# Nanobody variants against the regulatory protein RecX

Target, RecX from Eubacteriales: MEQQQYSTSMLTEVLQSADMHDIRRYQDQYIQSGPAAFAAYMDEMILKKGLKRQEVFQRADIPQKYGYKLLTGESHTNDRDKLLRLFFAMGLSLKEVRRALELYEMPGLYPKIKRDAIFMIAFNRGYASVDEVNKILAENGERELSRSRD

Starting nanobody (VHH): EVQLVESGGGVVQPGRSLRLSCAASGFTDDDFYMHWVRQAPGKGLEWIGYIVGKDFTAYNPSLKSLVTISRDDSTNTLYLQMNSLRAEDTAIYYCAKLLNPILVLLRGAPGSYWGKGTLVTVSS

Backbone model:
């Protein structure tokens, strides 16, 4: 597995301070775990974009306790719509969304599916409002990003 | 600037309980993971748990039954309650402001803040 989840400069700075026991734990927690890879990427996005998790969860209509655990990888969801709501609320670009879905081992957005194409356009245009995306979905006869019952 | 100061350490007999404190300053919201981490002599860092938001907690599964993390927002103080202490719980205990538990191994990571630690010695 050759996956690098954090920026090279961030990991280089931290690993220079680690000892051998820390390196072994790093490998176990970061490199060998898919949930850890997703959590690391979400941390990078939160830092890069100056986000507050509480506000993101509110915009994404995600319960706070569950949202915190989702972002650390402690909780898992099979609901891609929930992740998409989170990604819109975080203001992710299409490139960033593709990466996040890949790390989560979730199906990516596929342009030959109309609903997915709408999402791809919305991410590219910088839409950050789930309500606005849902309006566009409804106008095009597509199922809205549902409030999760999961 | 963010500052974290641990206190409450000392020598304690096996089987006893101990509560550690972490006085925090330089921030007032609760939108970040506050962690307890420990380092036994000659060992690596071991994540204990975190609290985030009002009272949302998560714990290292191997320690979950032995520890409780809480916060007093009025004093901006983080607590670690440890029960049934054993010699193996001898360690320096740190509080830390981290993005998530993955960063416990990455002391000095951007956006992280650590206290100086408080020593707990469990000795018969």
């Amino acid at each position: 597995m050759e996956q690098q989840q954090y920026s090279t400069s961030m990991l280089t700075e931290v690993l220079q301070s680690a000892d051998m026991h820390d390196i072994r734990r790093y490998q176990d927690q970061y490199i060998q775990s898919g949930p850890a890879a997703f959590a690391a990427y979400m941390d990078e996005m939160i830092l890069k974009k100056g986000l507050k998790r509480q506000e993101v969860f509110q915009r994404a209509d995600i319960p706070q306790k569950y949202g915190y655990k989702l972002l650390t990888g402690e909780s898992h969801t099979n609901d891609r719509d929930k992740l998409l709501r989170l990604f819109f609320a975080m203001g992710l670009s299409l490139k960033e969304v593709r990466r996040a879905l890949e790390l989560y081992e979730m199906p990516g957005l596929y342009p030959k599916i109309k609903r997915d194409a709408i999402f791809m356009i919305a991410f590219n245009r910088g839409y950050a409002s789930v309500d606005e995306v849902n309006k566009i979905l409804a106008e095009n006869g597509e199922r809205e990003l549902s409030r999760s019952r999961d | 600037e963010v500052q974290l100061v641990e206190s409450g350490g000392g020598v304690v007999q096996p089987g006893r309980s101990l509560r550690l404190s972490c006085a925090a300053s330089g921030f007032t919201d609760d939108d970040f993971y506050m962690h307890w981490v420990r380092q036994a002599p000659g060992k690596g860092l071991e994540w204990i748990g975190y609290i985030v938001g009002k009272d949302f907690t998560a714990y290292n599964p191997s320690l979950k039954s032995l520890v409780t993390i809480s916060r007093d927002d009025s004093t901006n103080t983080l607590y670690l309650q440890m029960n049934s202490l054993r010699a193996e719980d001898t360690a320096i205990y740190y509080c830390a402001k981290l993005l998530n538990p993955i960063l416990v191994l990455l002391r000095g990571a951007p956006g992280s803040y650590w206290g100086k630690g408080t020593l707990v010695t469990v000795s018969s």

The site on RecX is mostly helical. It includes the basic pair Lys52 and Arg53, a stretch from Lys65 through Tyr68 to Thr72, and the acidic Asp43 and Glu74. All three binding loops of the nanobody (CDR1, CDR2 and CDR3) touch the target. Numbering runs sequentially along each chain and follows no antibody scheme.

All structures and binding outcomes here are computed predictions, not experimental measurements. Each design is compared with the template, the best design so far, which is initially the starting nanobody.

## CDR2 and CDR1 around target Tyr68 and Glu74

The first design carries isoleucine in place of Tyr50 and histidine in place of Arg107, and is predicted to underperform the template in binding RecX. Binder Tyr50 lies against target Glu74 and hydrogen-bonds to it, whereas Arg107 in CDR3 has no lasting partner. The variant has no reliable pose. Isoleucine's lack of a hydroxyl is a plausible cause, though the swaps are not separated.

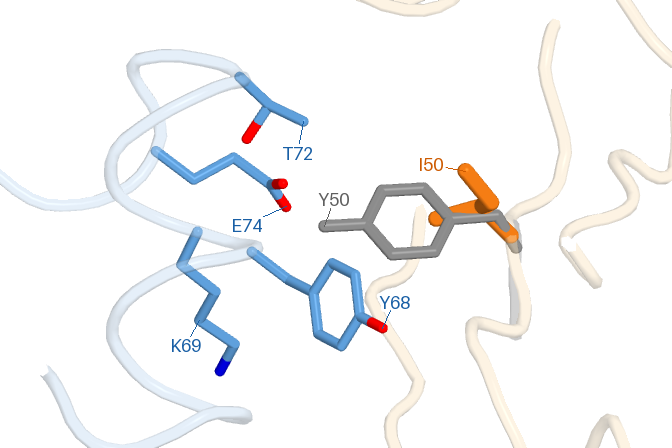
Isoleucine (orange) in place of Tyr50 (gray), laid onto the template's pose, with target Tyr68, Lys69, Thr72 and Glu74 in blue. In every panel, a dashed line is a polar contact in that particular model; the text follows the consensus of the predictions, so the two can differ.

Per the model, leucine in place of Val52 probably impairs recognition of the target. This CDR2 valine rests against target Tyr68, and the leucine variant cannot be placed with confidence. Both side chains are hydrophobic, so leucine's extra length or different branching may be the problem.

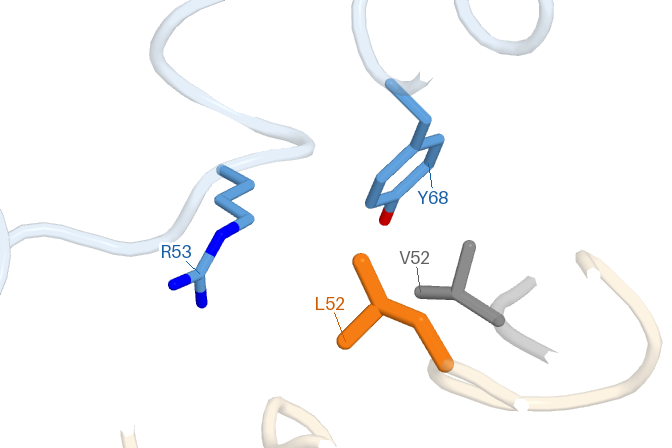
Leucine in place of Val52, with target Arg53 and Tyr68.

In the calculation, alanine in place of Asp31 with arginine in place of Tyr50 appears to compromise binding. Asp31 in CDR1 nestles against target Lys52 and Arg53, hydrogen-bonding to the backbone of Arg53 and Gln54 and to Tyr68. No dependable pose emerges. Alanine cannot make those side-chain bonds, and arginine gives up the tyrosine ring even though its charge might suit target Glu74. Either swap could be responsible.

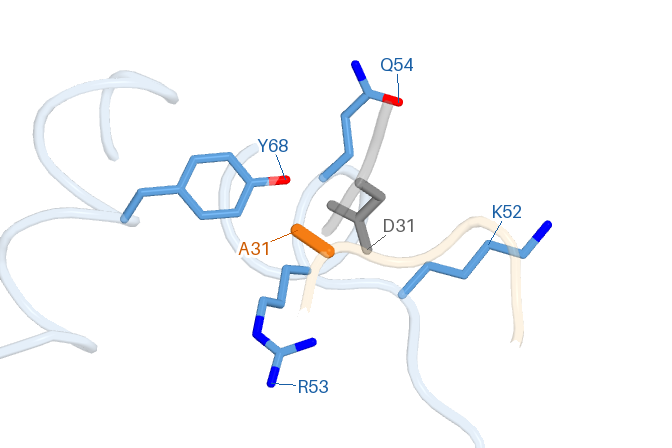
Alanine in place of Asp31, with target Lys52, Arg53, Gln54 and Tyr68.

## CDR3 and CDR1 around target Asp43, Arg53 and Thr72

This design carries phenylalanine in place of Tyr33 and tyrosine in place of both Leu99 and Leu103, and is expected to bind less well than the template. Tyr33 in CDR1 sits against target Arg53, Tyr68 and Thr72 and hydrogen-bonds to the Tyr68 backbone. In CDR3, Leu99 touches target Asp43, while Leu103 has no consistent contact. The new pose is uncertain, possibly because of the missing hydroxyl or the added bulk.

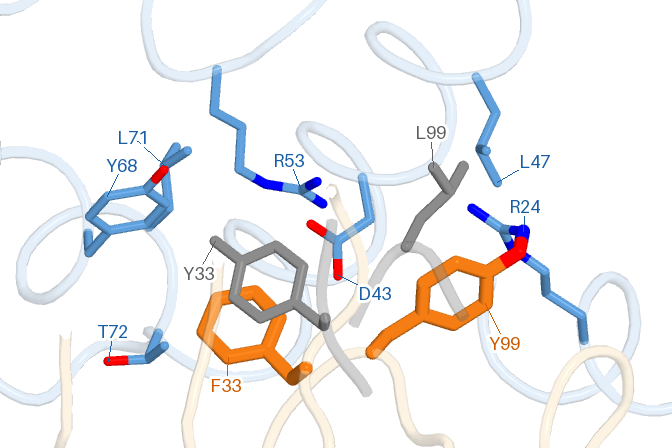
Phenylalanine in place of Tyr33 and tyrosine in place of Leu99, with target Arg24, Asp43, Leu47, Arg53, Tyr68, Leu71 and Thr72.

Per the model, combining tryptophan in place of Asp31, tyrosine in place of Ile102 and asparagine in place of Leu105 probably impairs recognition. In the template's CDR3, Leu105 leans on target Tyr26 and Ile102 has no regular partner. The variant finds no convincing placement. A bulky indole is unlikely to reproduce aspartate's hydrogen bonds, and asparagine offers less nonpolar surface than leucine, but the share of each swap is unknown.

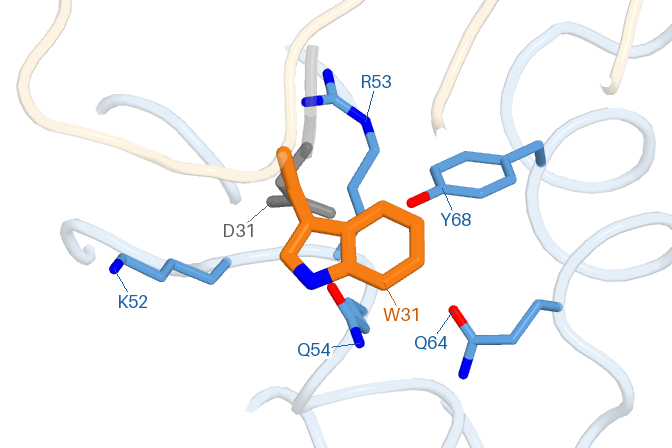
Tryptophan in place of Asp31, laid onto the template's pose, with target Lys52, Arg53, Gln54, Gln64 and Tyr68.

As computed, phenylalanine in place of Asn100 with glycine in place of Arg107 appears to compromise binding. Binder Asn100 lies against target Thr72, and Arg107 makes no persistent contact. With the pose unresolved, the cause can only be guessed: the ring may crowd the interface, or glycine may loosen CDR3.

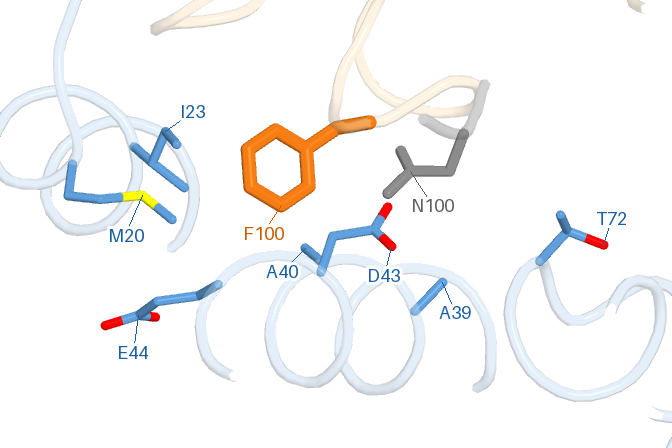
Phenylalanine in place of Asn100, with target Met20, Ile23, Ala39, Ala40, Asp43, Glu44 and Thr72.

Next is the binder carrying asparagine in place of both Ile102 and Pro110, which roughly matches the template in predicted binding. Neither CDR3 position holds a contact before or after. The nanobody shifts, and its Asp29 gains a salt bridge to target Lys52 without a clear overall benefit. The starting nanobody remains the template.

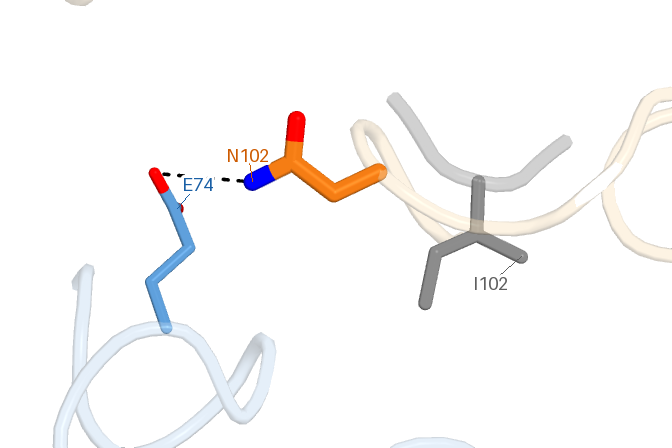
Asparagine in place of Ile102, with the template laid onto the new pose and target Glu74 drawn.

Per the model, phenylalanine in place of Tyr33, this time alone, probably impairs recognition. The swap keeps the ring that meets target Arg53, Tyr68 and Thr72 and removes only the hydroxyl, yet no trustworthy pose results. This suggests that the hydrogen bond to the backbone of target Tyr68 matters, and that the ring alone is not enough.

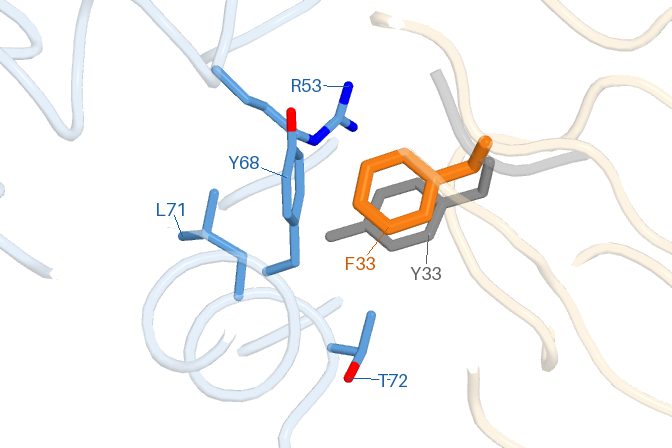
Phenylalanine in place of Tyr33, laid onto the template's pose, with target Arg53, Tyr68, Leu71 and Thr72.

## From target Lys65 across to Ala36

In the calculation, valine in place of Phe56, leucine in place of Ile102 and phenylalanine in place of Ala109 together appear to boost binding. The pose moves. Val56 in CDR2 keeps the old contacts with target Lys65 and Tyr68 but not Gln64. In CDR3, Leu102 now reaches target Ala36, while position 109 still has no stable partner. The new nonpolar contact may help, although no swap is isolated. All three pass into the new template.

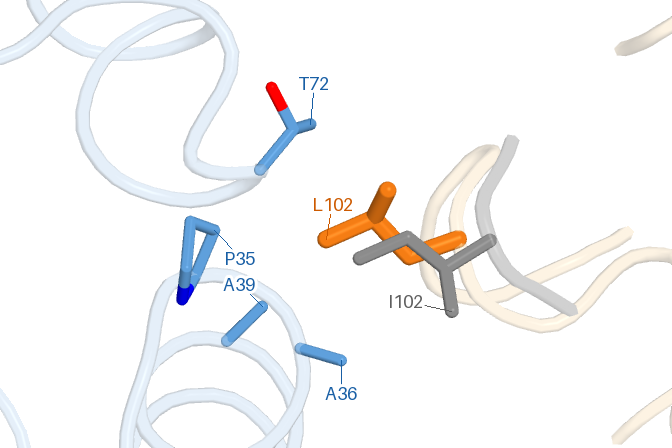
Leucine in place of Ile102, with the earlier binder laid onto the new pose beside target Pro35, Ala36, Ala39 and Thr72.

This design carries glutamate in place of Tyr33 and is predicted to fall far short of the template in binding. Binder Tyr33 still meets target Arg53, Tyr68 and Thr72 in the template, whereas the variant has no reliable placement. An acid might seem suited to the arginine, but it presumably cannot replace the broad ring or donate a hydrogen bond to the target's backbone.

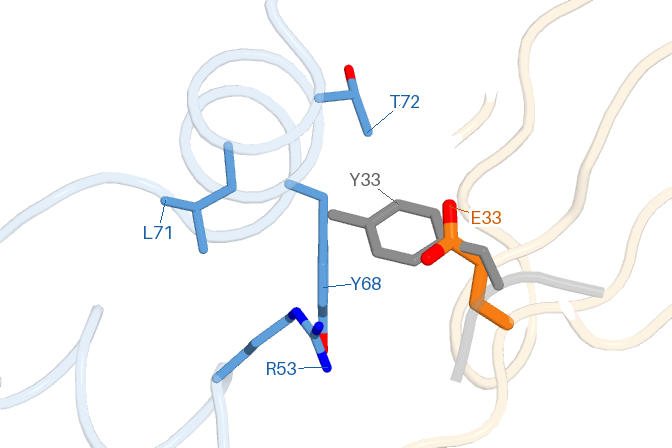
Glutamate in place of Tyr33, laid onto the template's pose, with target Arg53, Tyr68, Leu71 and Thr72.

Per the model, leucine in place of Ala58 probably impairs recognition severely. This CDR2 alanine only grazes target Lys69 and Glu74, yet enlarging it leaves the pose in doubt. There may be little room here, and a larger hydrophobic group is a poor partner for charged neighbours.

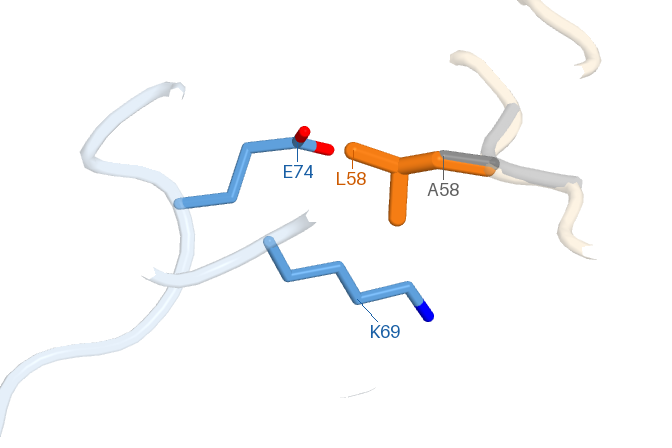
Leucine in place of Ala58, laid onto the template's pose, with target Lys69 and Glu74.

As computed, isoleucine in place of Val52, aspartate in place of Val56 and phenylalanine in place of Leu99 together appear to compromise binding badly. Both binder valines rest on target Tyr68, with Val56 also meeting target Lys65. Binder Leu99 just brushes target Asp43, Leu47 and Arg53. No credible pose remains. Charge against the tyrosine ring, or extra bulk at either of the other positions, could explain this.

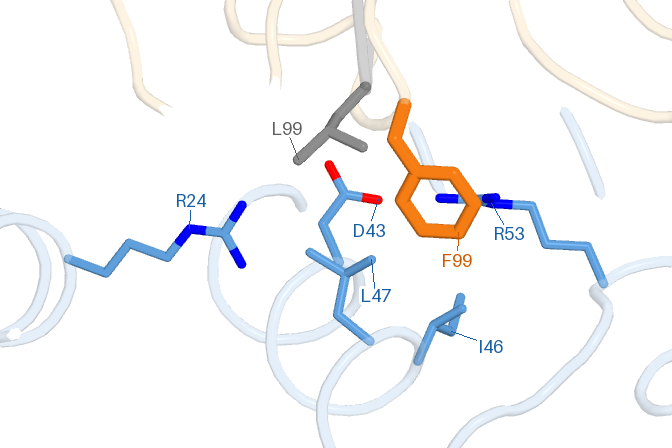
Phenylalanine in place of Leu99, laid onto the template's pose, with target Arg24, Asp43, Ile46, Leu47 and Arg53.

The binder carrying tyrosine in place of Asp31 is expected to underperform the template by a wide margin. The aspartate hydrogen-bonds to target Tyr68 and to the backbone of Arg53 and Gln54, while its own backbone bonds to Arg53. The variant cannot be positioned confidently. This lone swap agrees with the designs containing alanine or tryptophan here: the spot seems to need a compact hydrogen-bond acceptor.

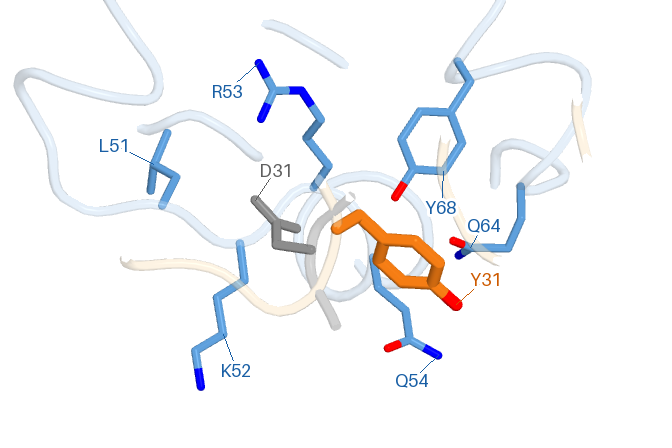
Tyrosine in place of Asp31, with target Leu51, Lys52, Arg53, Gln54, Gln64 and Tyr68.

## Charged target side chains: Glu74, Asp43 and Arg53

Per the model, serine in place of Ala58 with isoleucine in place of Leu102 probably enhances recognition greatly. The nanobody repositions, and its Ser58 hydrogen-bonds to target Glu74, which alanine only skims. Binder Ile102, the starting residue again, keeps the contact with target Ala36. A small hydroxyl donor suits a carboxylate and is an attractive explanation, but isoleucine may contribute too. Both swaps join the template.

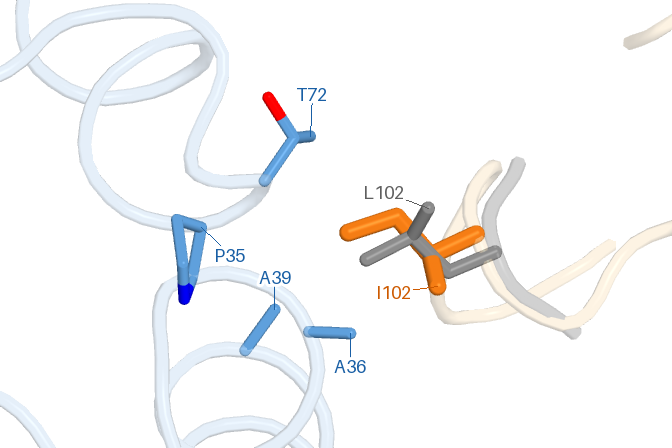
Isoleucine in place of Leu102, with the earlier binder laid onto the new pose beside target Pro35, Ala36, Ala39 and Thr72.

In the calculation, leucine in place of Asn100, methionine in place of Leu106 and asparagine in place of Arg107 together appear to be neutral. As the pose shifts, binder position 100 loses its hydrogen bonds to target Asp43 but stays against it and also meets Ala40. Position 106 trades packing against target Ile23 for a light touch on Val14, and the glancing contact of position 107 moves from target Met20 to Ala18. Binder Leu99 loses its packing against target Asp43. Gains and losses may cancel, and the template is unchanged.

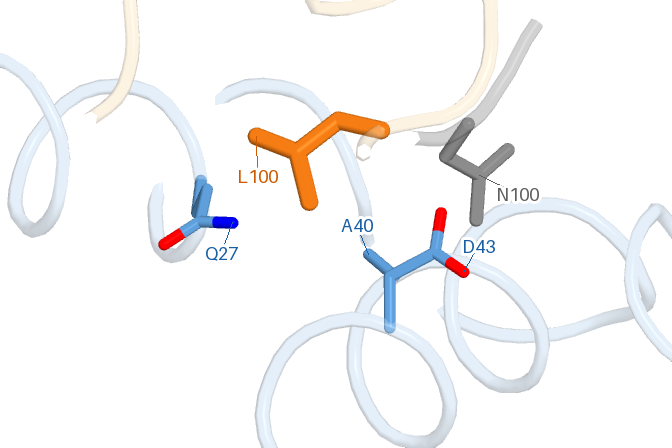
Leucine in place of Asn100, with the template laid onto the new pose beside target Gln27, Ala40 and Asp43.

This design carries aspartate in place of Phe32 and is predicted to outperform the template in binding. The CDR1 phenylalanine has no lasting contact, whereas aspartate forms a salt bridge with target Arg53. The pose adjusts, and binder Leu99 settles against target Leu47. Pairing an acid with this basic patch plausibly accounts for the gain, and the swap is kept.

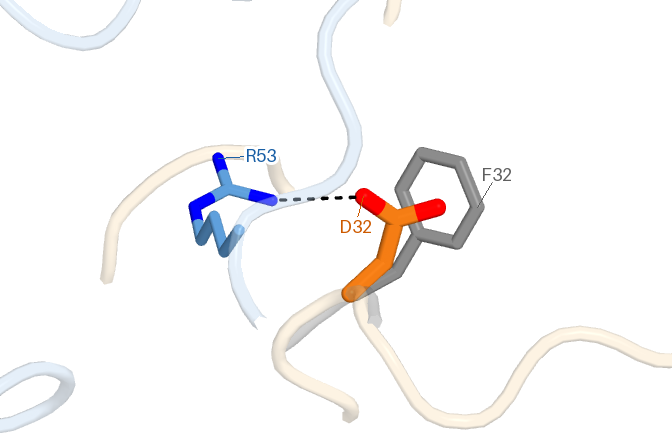
Aspartate in place of Phe32, with the earlier binder laid onto the new pose beside target Arg53.

## The whole interface

The design with Asp32 is the best overall and ranks far above the start in predicted binding, though its modelled interface is only moderately confident. It differs from the starting nanobody at Asp32, Val56, Ser58 and Phe109.

Its sequence: EVQLVESGGGVVQPGRSLRLSCAASGFTDDDDYMHWVRQAPGKGLEWIGYIVGKDVTSYNPSLKSLVTISRDDSTNTLYLQMNSLRAEDTAIYYCAKLLNPILVLLRGFPGSYWGKGTLVTVSS

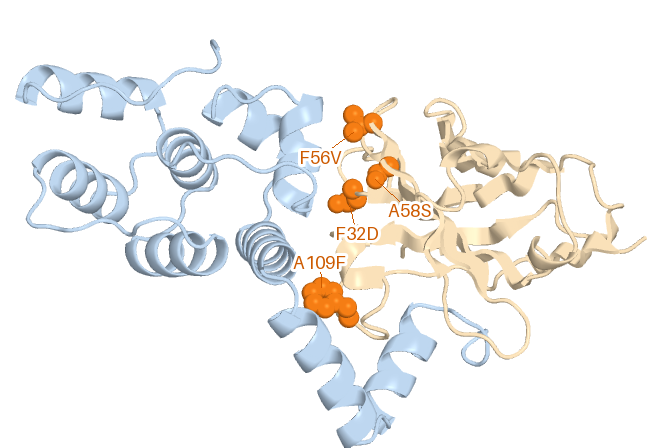
The final complex, with RecX pale blue, the nanobody pale orange and the side chains that differ from the start as orange spheres.

The predictions favor an acidic CDR1 facing target Lys52, Arg53 and Gln54. Binder Asp31 hydrogen-bonds to the backbone there, Asp29 and Asp32 form salt bridges, and Asp30 bonds to the glutamine. Binder position 33 appears to need tyrosine, hydroxyl included.

In CDR2, they favor compact valines at 52 and 56 against target Tyr68, and the hydroxyls of Tyr50 and Ser58 toward target Glu74. CDR3 adds mostly nonpolar contacts through Leu99, Pro101, Ile102 and Leu105, while its Asn100 hydrogen-bonds to target Asp43. This loop seems more tolerant, since designs with leucine at 100 or asparagine at 102 hold level.

The predictions argue against replacing binder Asp31 or Tyr33 and against leucine at 52 or 58. Less certainly, because those swaps come in combinations, they also disfavor losing Tyr50 or placing aromatic rings at 99 and 100.